# Nanobody mutations at the interface with a GIY-YIG domain-containing protein

The target is a GIY-YIG domain-containing protein with the sequence: MFIVYAIYNQKHGKMYIGQTSNLEERLRLHQEHVFQGYTSQFDGEWILIYSERALTRRSAIEREKQLKSYRGREFVKTHIPR

The starting binder is a nanobody, numbered sequentially along its chain: EVQLLESGGGLVQPGGSLRLSCAASGFTFSRYFMSWVRQAPGKGPEWVSGISNVNGETYYADSVKGRFTISRDNSKNTLYLQMNSLRAEDTAVYYCARVSFSPSDIRIDYRGQGTLVTVSS

Predicted structure:
Amino acid sequence: MFIVYAIYNQKHGKMYIGQTSNLEERLRLHQEHVFQGYTSQFDGEWILIYSERALTRRSAIEREKQLKSYRGREFVKTHIPR
Amino acid sequence: EVQLLESGGGLVQPGGSLRLSCAASGFTFSRYFMSWVRQAPGKGPEWVSGISNVNGETYYADSVKGRFTISRDNSKNTLYLQMNSLRAEDTAVYYCARVSFSPSDIRIDYRGQGTLVTVSS
């Protein structure tokens, strides 16, 4: 399962664009704390502002590059909540 | 305080259907990617399905694809899992889970107490 995504940190005004080819495995890495009823939260709140499915690892990587370009970042910024 | 409360589990025969619900409170539900995770007796947790908050796109583990449907209703702060064509191997406690993203990782940061689904003759 491949996802290309953008997240935004409201406190710092920072944007991050990434992709993952193994969302299931990433989520598994932190499950022990979750199933004990407690979680660790990321420092500062990050909000998912954009996501899209990619069919292959190659297309996910290529799409991530496109979104990290100047025009790509301008497109993603339109998804930041006011 | 973040709370996730699952319901709708029960005993069902193979081939049957169940619909799970998860009532969310204590956070802005519409801003989060949400997932279902299950844990069968004696096994580690298994991610089942996810739904994006930004475009409503749905994601499924291969083991449930075509049989399970995740959905959400942001006006009711509720996540759903429609489970069809149930099999004995679907027997597990099903947990509603909130997903957090950061530059360093993507992880589940909260889950509910779970609802038991038993698929048996």
């Amino acid at each position: 399962m491949f996802i290309v995504y953008a997240i935004y940190n409201q406190k710092h005004g920072k944007m991050y664009i990434g992709q993952t080819s193994n969302l299931e495995e990433r989520l598994r890495l932190h499950q022990e704390h979750v199933f004990q009823g407690y979680t660790s939260q990321f420092d500062g709140e990050w909000i998912l502002i954009y996501s899209e499915r990619a069919l292959t690892r190659r297309s996910a990587i290529e799409r991530e590059k496109q979104l990290k370009s100047y025009r790509g970042r301008e497109f993603v910024k339109t998804h930041i909540p006011r | 305080e973040v709370q996730l409360l699952e319901s709708g589990g029960g005993l069902v025969q193979p081939g049957g259907s169940l619909r799970l619900s998860c009532a969310a409170s204590g956070f802005t539900f519409s801003r989060y990617f949400m997932s279902w995770v299950r844990q069968a007796p004696g096994k580690g947790p298994e991610w089942v399905s996810g739904i994006s908050n930004v475009n409503g796109e749905t994601y499924y583990a291969d083991s449930v694809k075509g049989r399970f449907t995740i959905s959400r209703d942001n006006s009711k702060n509720t996540l759903y899992l429609q489970m069809n064509s149930l099999r004995a191997e679907d027997t597990a406690v099903y947990y509603c889970a909130r997903v957090s993203f950061s530059p360093s990782d993507i992880r589940i940061d909260y889950r509910g107490q779970g609802t038991l689904v038993t698929v048996s003759s």

All structures and binding outcomes here come from computed models of the complex, and none is measured.

## CDR1, CDR2 and the target's strand residues

Round 1 places R31H+S102T on the binder, and predicted affinity increases relative to the starting design. In CDR1, R31 only grazes target Q10 and I47, whereas H31 rests against I47. In CDR3, S102 lies against target F42, while T102 meets target W46 instead. Binder I108 also gains contact with target Q31.

A compact ring may settle on isoleucine more readily than a long, charged chain, and threonine adds a methyl group suited to an aromatic neighbour. Neither mutation is tested alone, and both are carried forward.

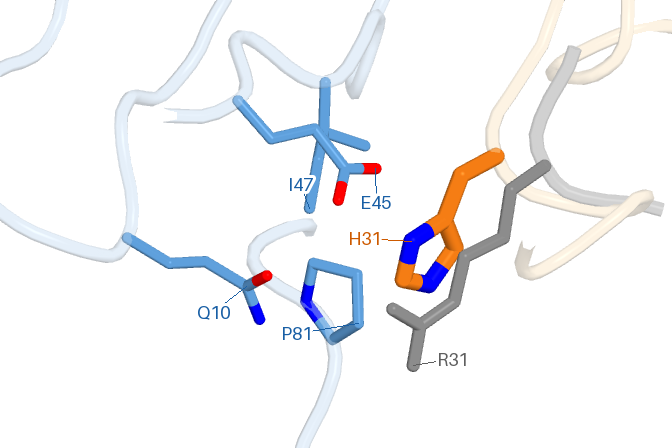
R31H beside target Q10, E45, I47 and P81, with the old side chain in gray, the new one in orange and target residues in blue. Dashes in these pictures mark polar contacts in a single prediction; the text goes by what most predictions agree on, which may be fewer bonds.

When the binder acquires V54I+D109E in round 2, the complex is predicted to be about as stable as with the best design so far. In CDR2, I54 covers the same target residues as valine did: L48, I49 and Y50. In CDR3, D109 only skims target V34, while the longer E109 reaches target Y38, as do binder V2 and R98. These gains may be offset by losses, including the hydrogen bond from binder N55 to the target S51 backbone and the contact of binder I106 with target Y5. Neither mutation is kept.

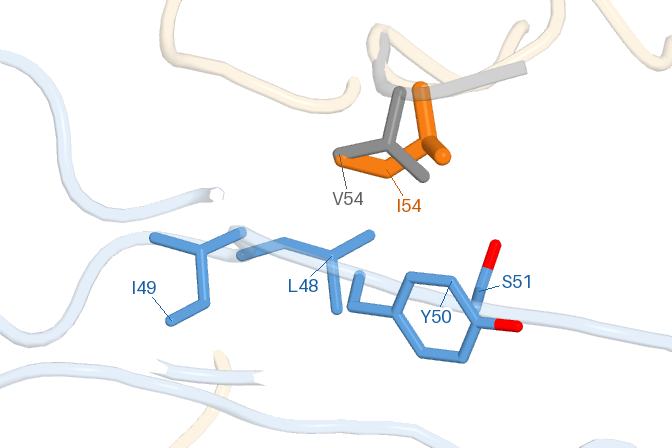
V54I beside target L48, I49, Y50 and S51.

N55G+E57I, applied in round 3, yields a tighter binder in the model. In CDR2, E57 forms a salt bridge with target R53. I57 gives up that charge pair but lies across target M1, I3, E52 and R53. G55 loses the asparagine's hydrogen bond to the target S51 backbone and has no lasting contact. Nearby, binder H31 gains a backbone-to-backbone hydrogen bond with target L48 and binder F33 reaches target I3 and S51, while binder V54 leaves target L48 and I49.

Covering the nonpolar patch at target M1 and I3 may be worth more than the salt bridge, although glycine could also help by relaxing the turn. Both mutations join the best design so far.

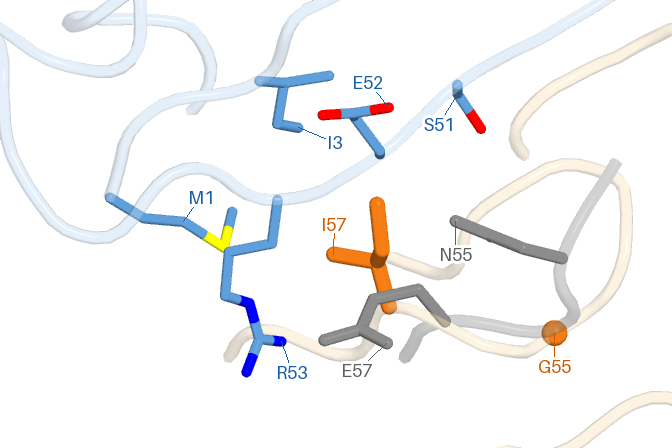
N55G+E57I with target M1, I3, S51, E52 and R53.

## The CDR3 loop and the CDR2 turn

With T102F+P103F engineered into CDR3 in round 4, the target is expected to find the binder a looser partner. Binder F102 keeps the contact with target W46 and adds target F42. Binder F103 retains target Y16 and W46 and gains a backbone hydrogen bond to target Y5, but loses the proline's contact with target I7. The added contacts do not explain the decline. Losing I7, or the backbone restraint of proline, may outweigh them. The pair is dropped.

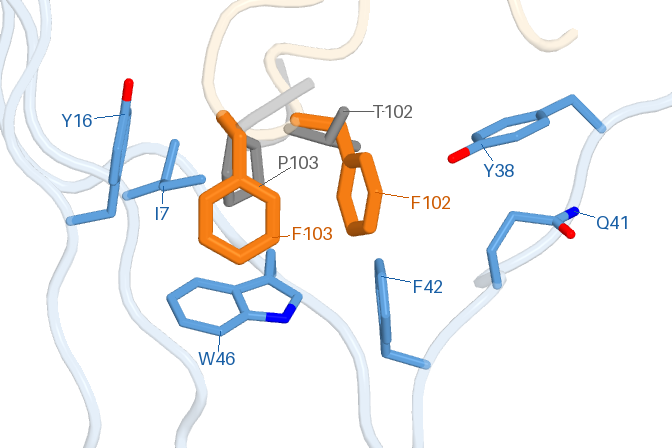
T102F+P103F among target I7, Y16, F42 and W46.

For the binder carrying F101I+D109N in round 5, the modelled association is disfavored relative to the best design so far. Binder F101 spans target Y5, L23 and L48, whereas I101 reaches only target Y5 and I7. Binder I106 also loses Y5. Binder position 109 stays at the margin with either side chain. The smaller isoleucine plausibly fails to bridge this hydrophobic surface as the ring does, although the lost charge at 109 could contribute. Neither mutation is retained.

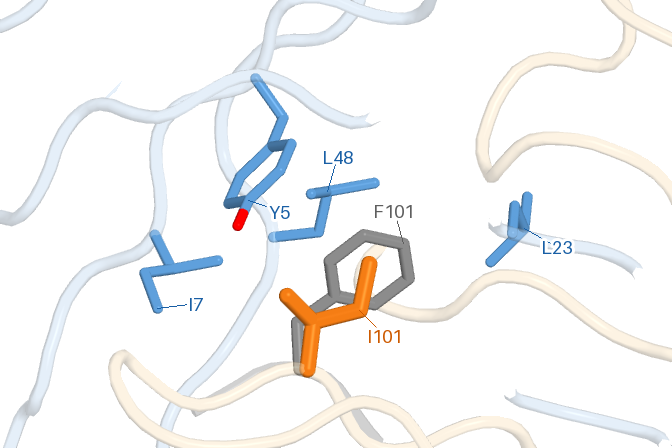
F101I with target Y5, I7, L23 and L48.

In round 6, the computed verdict on G56D is essentially unchanged binding. This CDR2 position makes no persistent contact with the target as either glycine or aspartate, so the new carboxylate probably faces solvent. The binder keeps G56.

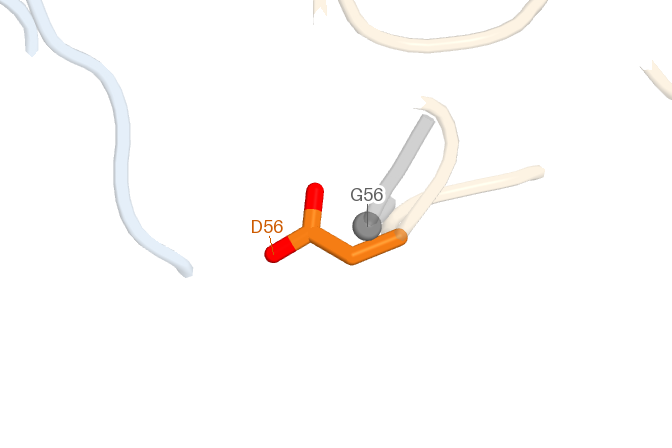
G56D, with no target residue near enough to be drawn.

Round 7 places F101Y+P103L on the binder, and predicted affinity falls sharply. Before the change, binder F101 contacts target Y5, L23 and L48, and binder P103 contacts target I7, Y16 and W46. The variant cannot be placed reliably on the target, so its contacts offer no explanation. A hydroxyl in a largely nonpolar site and the loss of a loop-shaping proline are both possible causes. The pair is discarded.

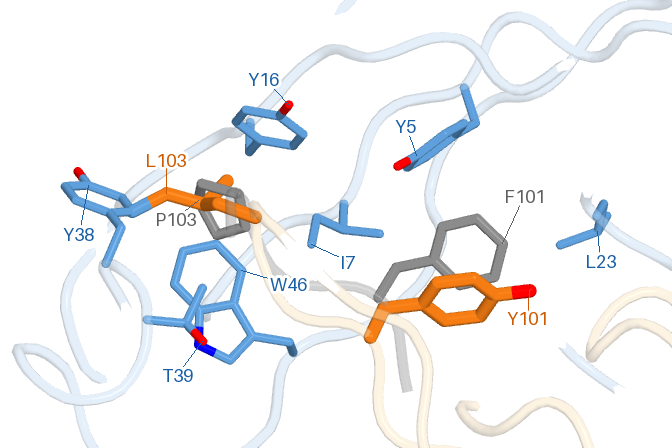
F101Y+P103L with target Y5, I7, Y16, L23 and W46.

When the binder acquires S100P+I108L in round 8, the complex is predicted to be much less stable. In the best design so far, S100 sits against target F42, and I108 against target Q31 and V34. The model finds no dependable binding arrangement for the variant. Proline removes a backbone NH and restricts the chain, which could distort CDR3, but this round alone cannot separate the mutations. The variant is set aside.

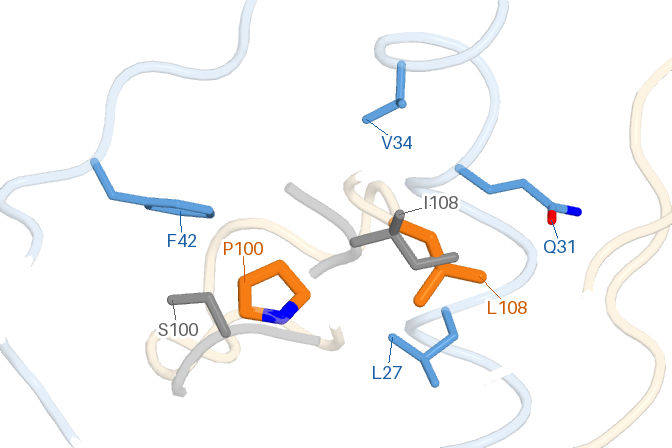
S100P+I108L laid onto the earlier design's pose, with target L27, Q31, V34 and F42.

## Hydrophobic contacts across the CDRs

H31L+Y59G, applied in round 9, yields a looser binder in the model. Binder L31 preserves the histidine's contact with target I47 and its backbone bond to target L48, and adds target P81. In CDR2, Y59 covers target M1 and L23, whereas G59 scarcely reaches M1. Binder I57 loses M1 as well. Removal of the tyrosine ring is the likelier cost, though it is not isolated, and a new hydrogen bond from binder D105 to target H30 does not compensate. The binder keeps H31 and Y59.

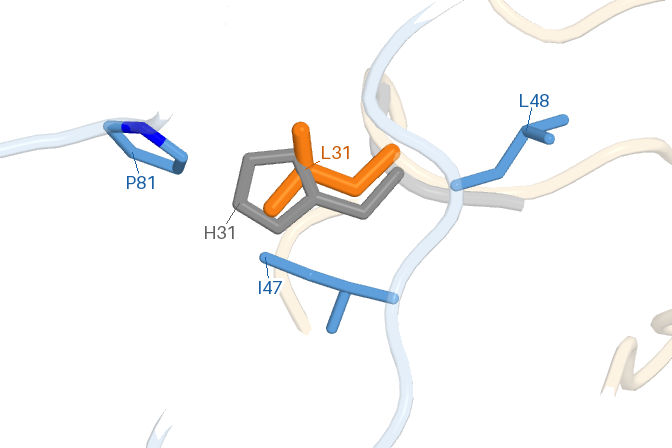
H31L beside target I47, L48 and P81.

With P103Y engineered into CDR3 in round 10, the target is expected to find the binder a weaker partner. Tyrosine maintains contact with target Y16 and W46 but loses target I7, as phenylalanine does in round 4. Binder F33 also slips off target I3. This single mutation shows that the model prefers proline here, perhaps because its small ring fits the site while fixing the bend of the loop. P103 stays in the binder.

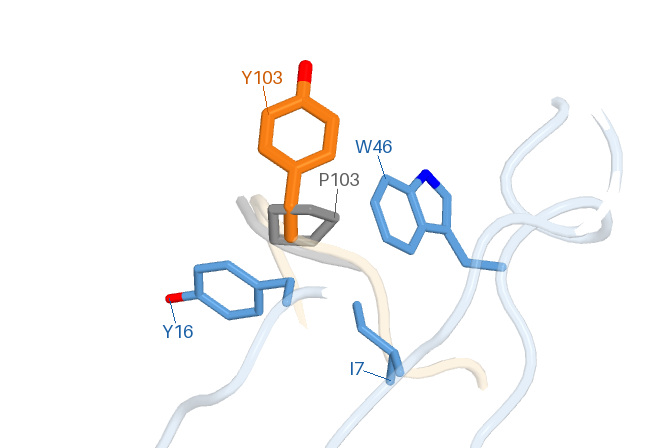
P103Y with target I7, Y16 and W46.

For the binder carrying F33W in round 11, the predicted association is less favorable than for the best design so far. Both CDR1 rings touch target I3, L23, L48 and S51, so the larger one finds no new partner. Meanwhile, binder N53 loses its hydrogen bond to target S51, and binder I57 loses target M1. The indole may push neighbouring CDR2 out of position. Binder D105 again bonds to target H30, but the mutation is not kept.

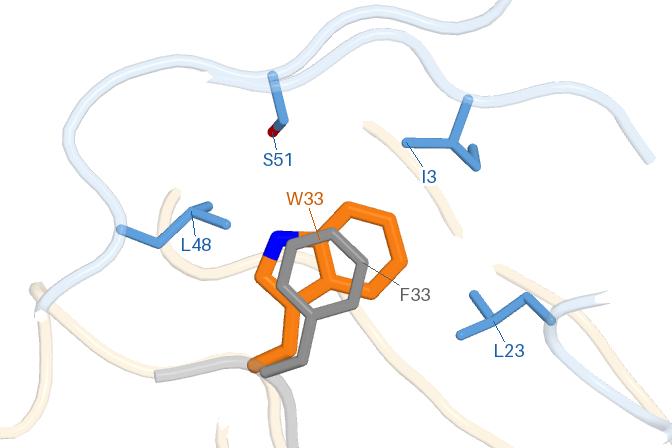
F33W among target I3, L23, L48 and S51.

In round 12, the computed verdict on I57V+T58Y is reduced binding. Binder V57, a carbon shorter than isoleucine, keeps target I3, E52 and R53 but no longer reaches target M1. Binder T58 only brushes M1, and Y58 does little more, brushing R53 too. Binder F33 also loses target L48 and S51. Thinner hydrophobic coverage may explain the result despite new hydrogen bonds elsewhere, though the tyrosine's share is unknown. Both mutations are dropped.

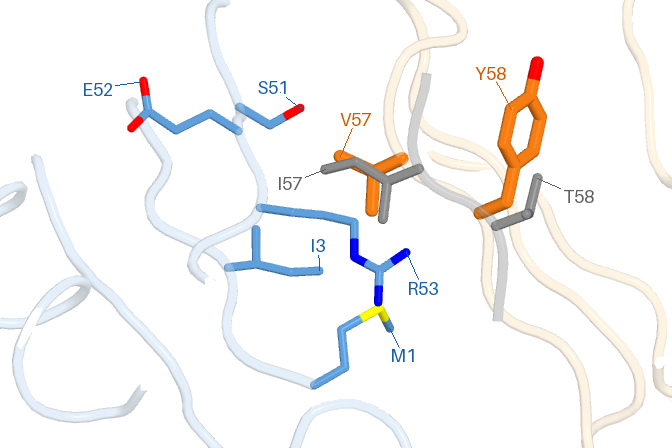
I57V+T58Y with target M1, I3, S51, E52 and R53.

## The helix around target H30 and the surrounding surface

Round 13 places D105L on the binder, and predicted affinity roughly matches that of the best design so far. In that design, CDR3 residue D105 has no stable target partner. L105 leans on target H30, and new hydrogen bonds link binder I108 and Y110 to the backbones of target H30 and S40, respectively. However, binder F33 loses target I3, and binder P45 loses its backbone bond to target Q31. Gains and losses appear to cancel, and the mutation is not adopted.

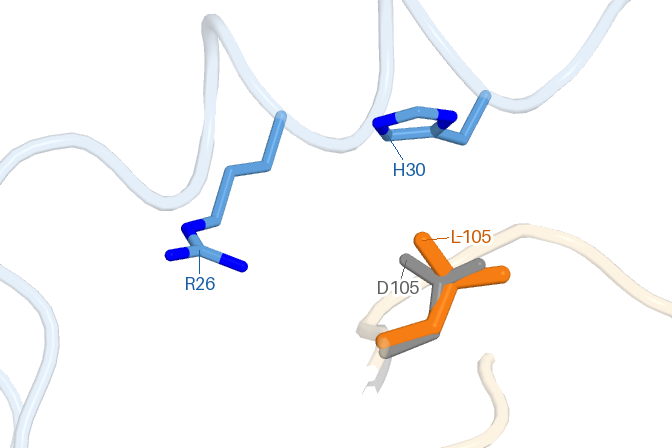
D105L beside target R26 and H30.

When the binder acquires R107Y in round 14, the modelled complex is about as stable as before. This CDR3 side chain trades the arginine's contact with target F42 for a tyrosine contact with target H30. Either residue can lie flat against a ring, so the exchange may be an even one. The binder keeps R107.

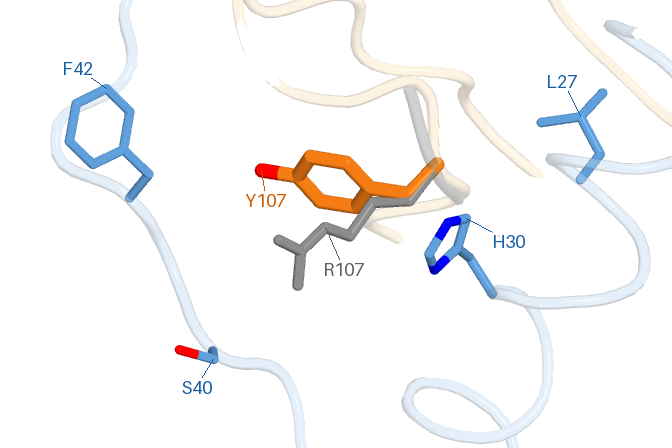
R107Y with target L27, H30, S40 and F42.

I106A, applied in round 15, yields a binder predicted to hold the target more loosely. In CDR3, I106 nestles among target Y5, T20 and L23, while A106 makes only glancing contact with target L23, R26, L27 and H30. Alanine probably leaves this hydrophobic site underfilled, and a new backbone hydrogen bond from binder P103 to target Y16 does not make up the difference. Isoleucine is retained.

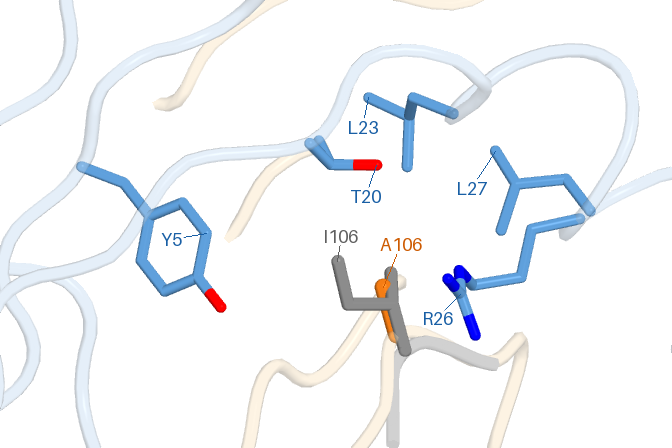
I106A among target Y5, T20, L23, R26 and L27.

With I57S+D105N engineered into the binder in round 16, the target is expected to find it a looser partner. Binder S57 loses the isoleucine's hold on target M1 and I3 and only grazes target E52 and R53. Binder F33 and N53 both lose target S51. Binder N105 forms a hydrogen bond to target H30, which the aspartate lacks in the best design so far. As in round 12, a smaller residue at 57 accompanies the decline, suggesting that nonpolar bulk matters there, although both rounds include a second mutation. The pair is not kept.

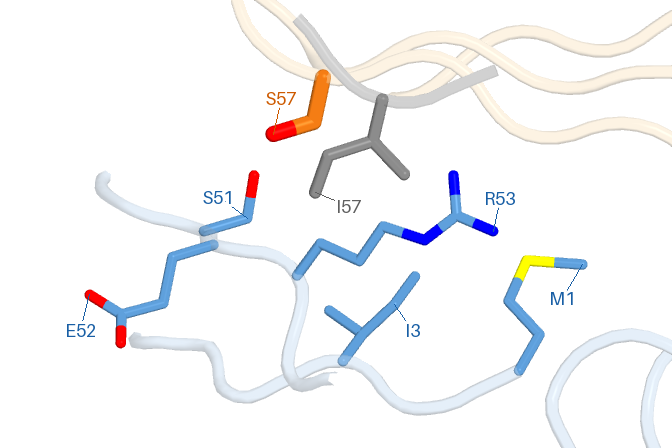
I57S with target M1, I3, S51, E52 and R53.

For the binder carrying I108L in round 17, the predicted association is favored over that of the best design so far. In CDR3, I108 contacts target Q31 and V34, whereas L108 keeps V34 and reaches target L27. Leucine branches farther from the backbone, which may suit this nonpolar helix face. Binder Y32 also gains contact with target E45 and I47, including a hydrogen bond to E45, while some contacts lapse, such as binder V37 with target F35.

The mutation is carried forward. Its result on its own points to S100P, alone or in combination, as the source of the large loss in round 8.

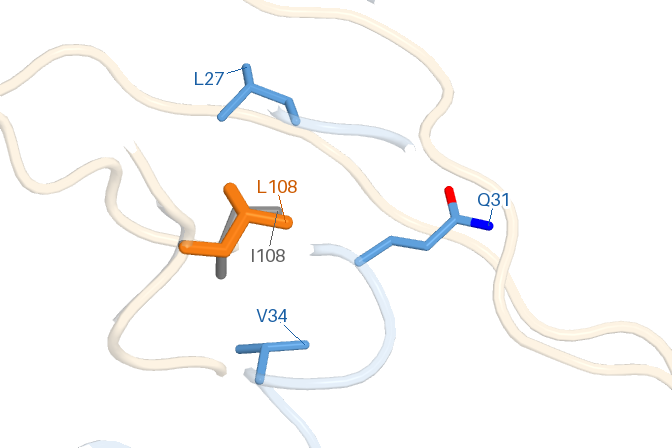
I108L beside target L27, Q31 and V34.

In round 18, the computed verdict on S104P+L108I is greatly reduced binding. Beforehand, binder S104 rests on target F42, and binder L108 on target L27 and V34. The variant's placement is too uncertain to assign contacts. Restoring I108 presumably gives back the preceding gain, but earlier designs dock with that residue, so a proline-induced distortion of CDR3 is the likelier main cause. Both mutations are rejected.

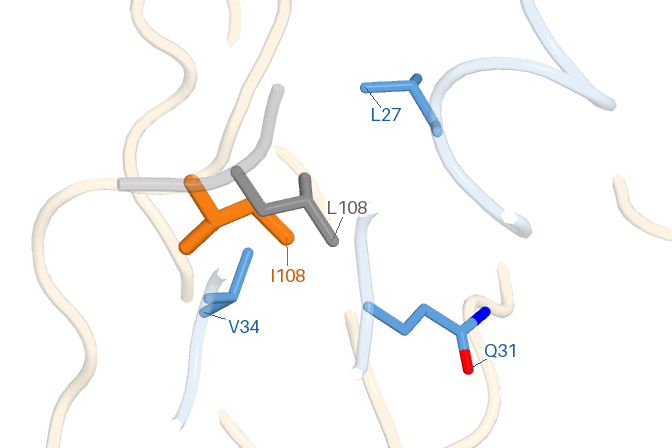
L108I beside target L27, Q31 and V34.

Round 19 places P103I on the binder, and predicted affinity decreases. Binder P103 now contacts target I7, Y16, F42 and W46, of which isoleucine keeps only Y16 and W46. Binder Y32 also loses its packing against target E45 and I47, and binder R98 loses its salt bridge with E45. An aliphatic replacement thus loses target I7 just as the aromatic ones do, suggesting that proline's shape matters more than hydrophobicity alone. The mutation is dropped.

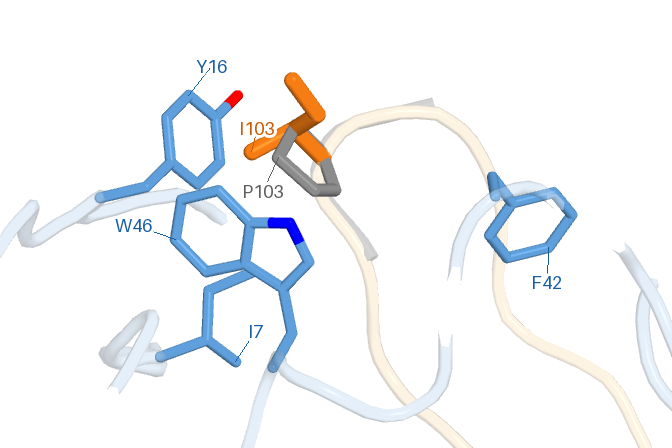
P103I with target I7, Y16, F42 and W46.

## The whole interface

The best design overall comes from round 17 and carries R31H+N55G+E57I+S102T+I108L. It is predicted to bind far better than the starting design, with moderate confidence in the modelled interface.

Its sequence is: EVQLLESGGGLVQPGGSLRLSCAASGFTFSHYFMSWVRQAPGKGPEWVSGISNVGGITYYADSVKGRFTISRDNSKNTLYLQMNSLRAEDTAVYYCARVSFTPSDIRLDYRGQGTLVTVSS

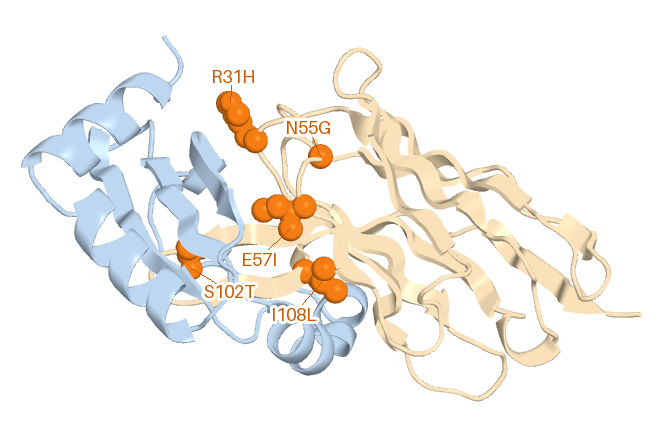
The whole final complex, with the target in pale blue, the binder in pale orange and the side chains that differ from the start as orange spheres.

The predictions favor a binder that covers the target's hydrophobic surface with closely fitted side chains. In CDR3, this means phenylalanine at 101 against target Y5, I7 and L48, and proline at 103 against target I7, Y16, F42 and W46. It also means isoleucine at 106 against target Y5, T20 and L23, and leucine at 108 against target L27 and V34. In CDR1, phenylalanine is preferred to tryptophan at 33. In CDR2, isoleucine at 57 and tyrosine at 59 cover the patch around target M1. Single mutations support the choices at 33, 103, 106 and 108, while the others, like binder H31, G55 and T102, rest on paired changes. Binder framework residues P45, W47, Y95 and R111 also meet the target between E24 and F35, but are untested.

The predictions disfavor replacing binder P103, enlarging F33 or trimming I106. They also disfavor variants that shrink 57, 59 or 101 and, most strongly, those that combine F101Y+P103L or introduce proline at 100 or 104. The single mutations tried at 56, 105 and 107 make little difference, and a side-chain hydrogen bond to target H30 appears in several poorer variants. Overall, the models appear to reward nonpolar fit and a preserved CDR3 shape more than extra bulk or additional polar contacts.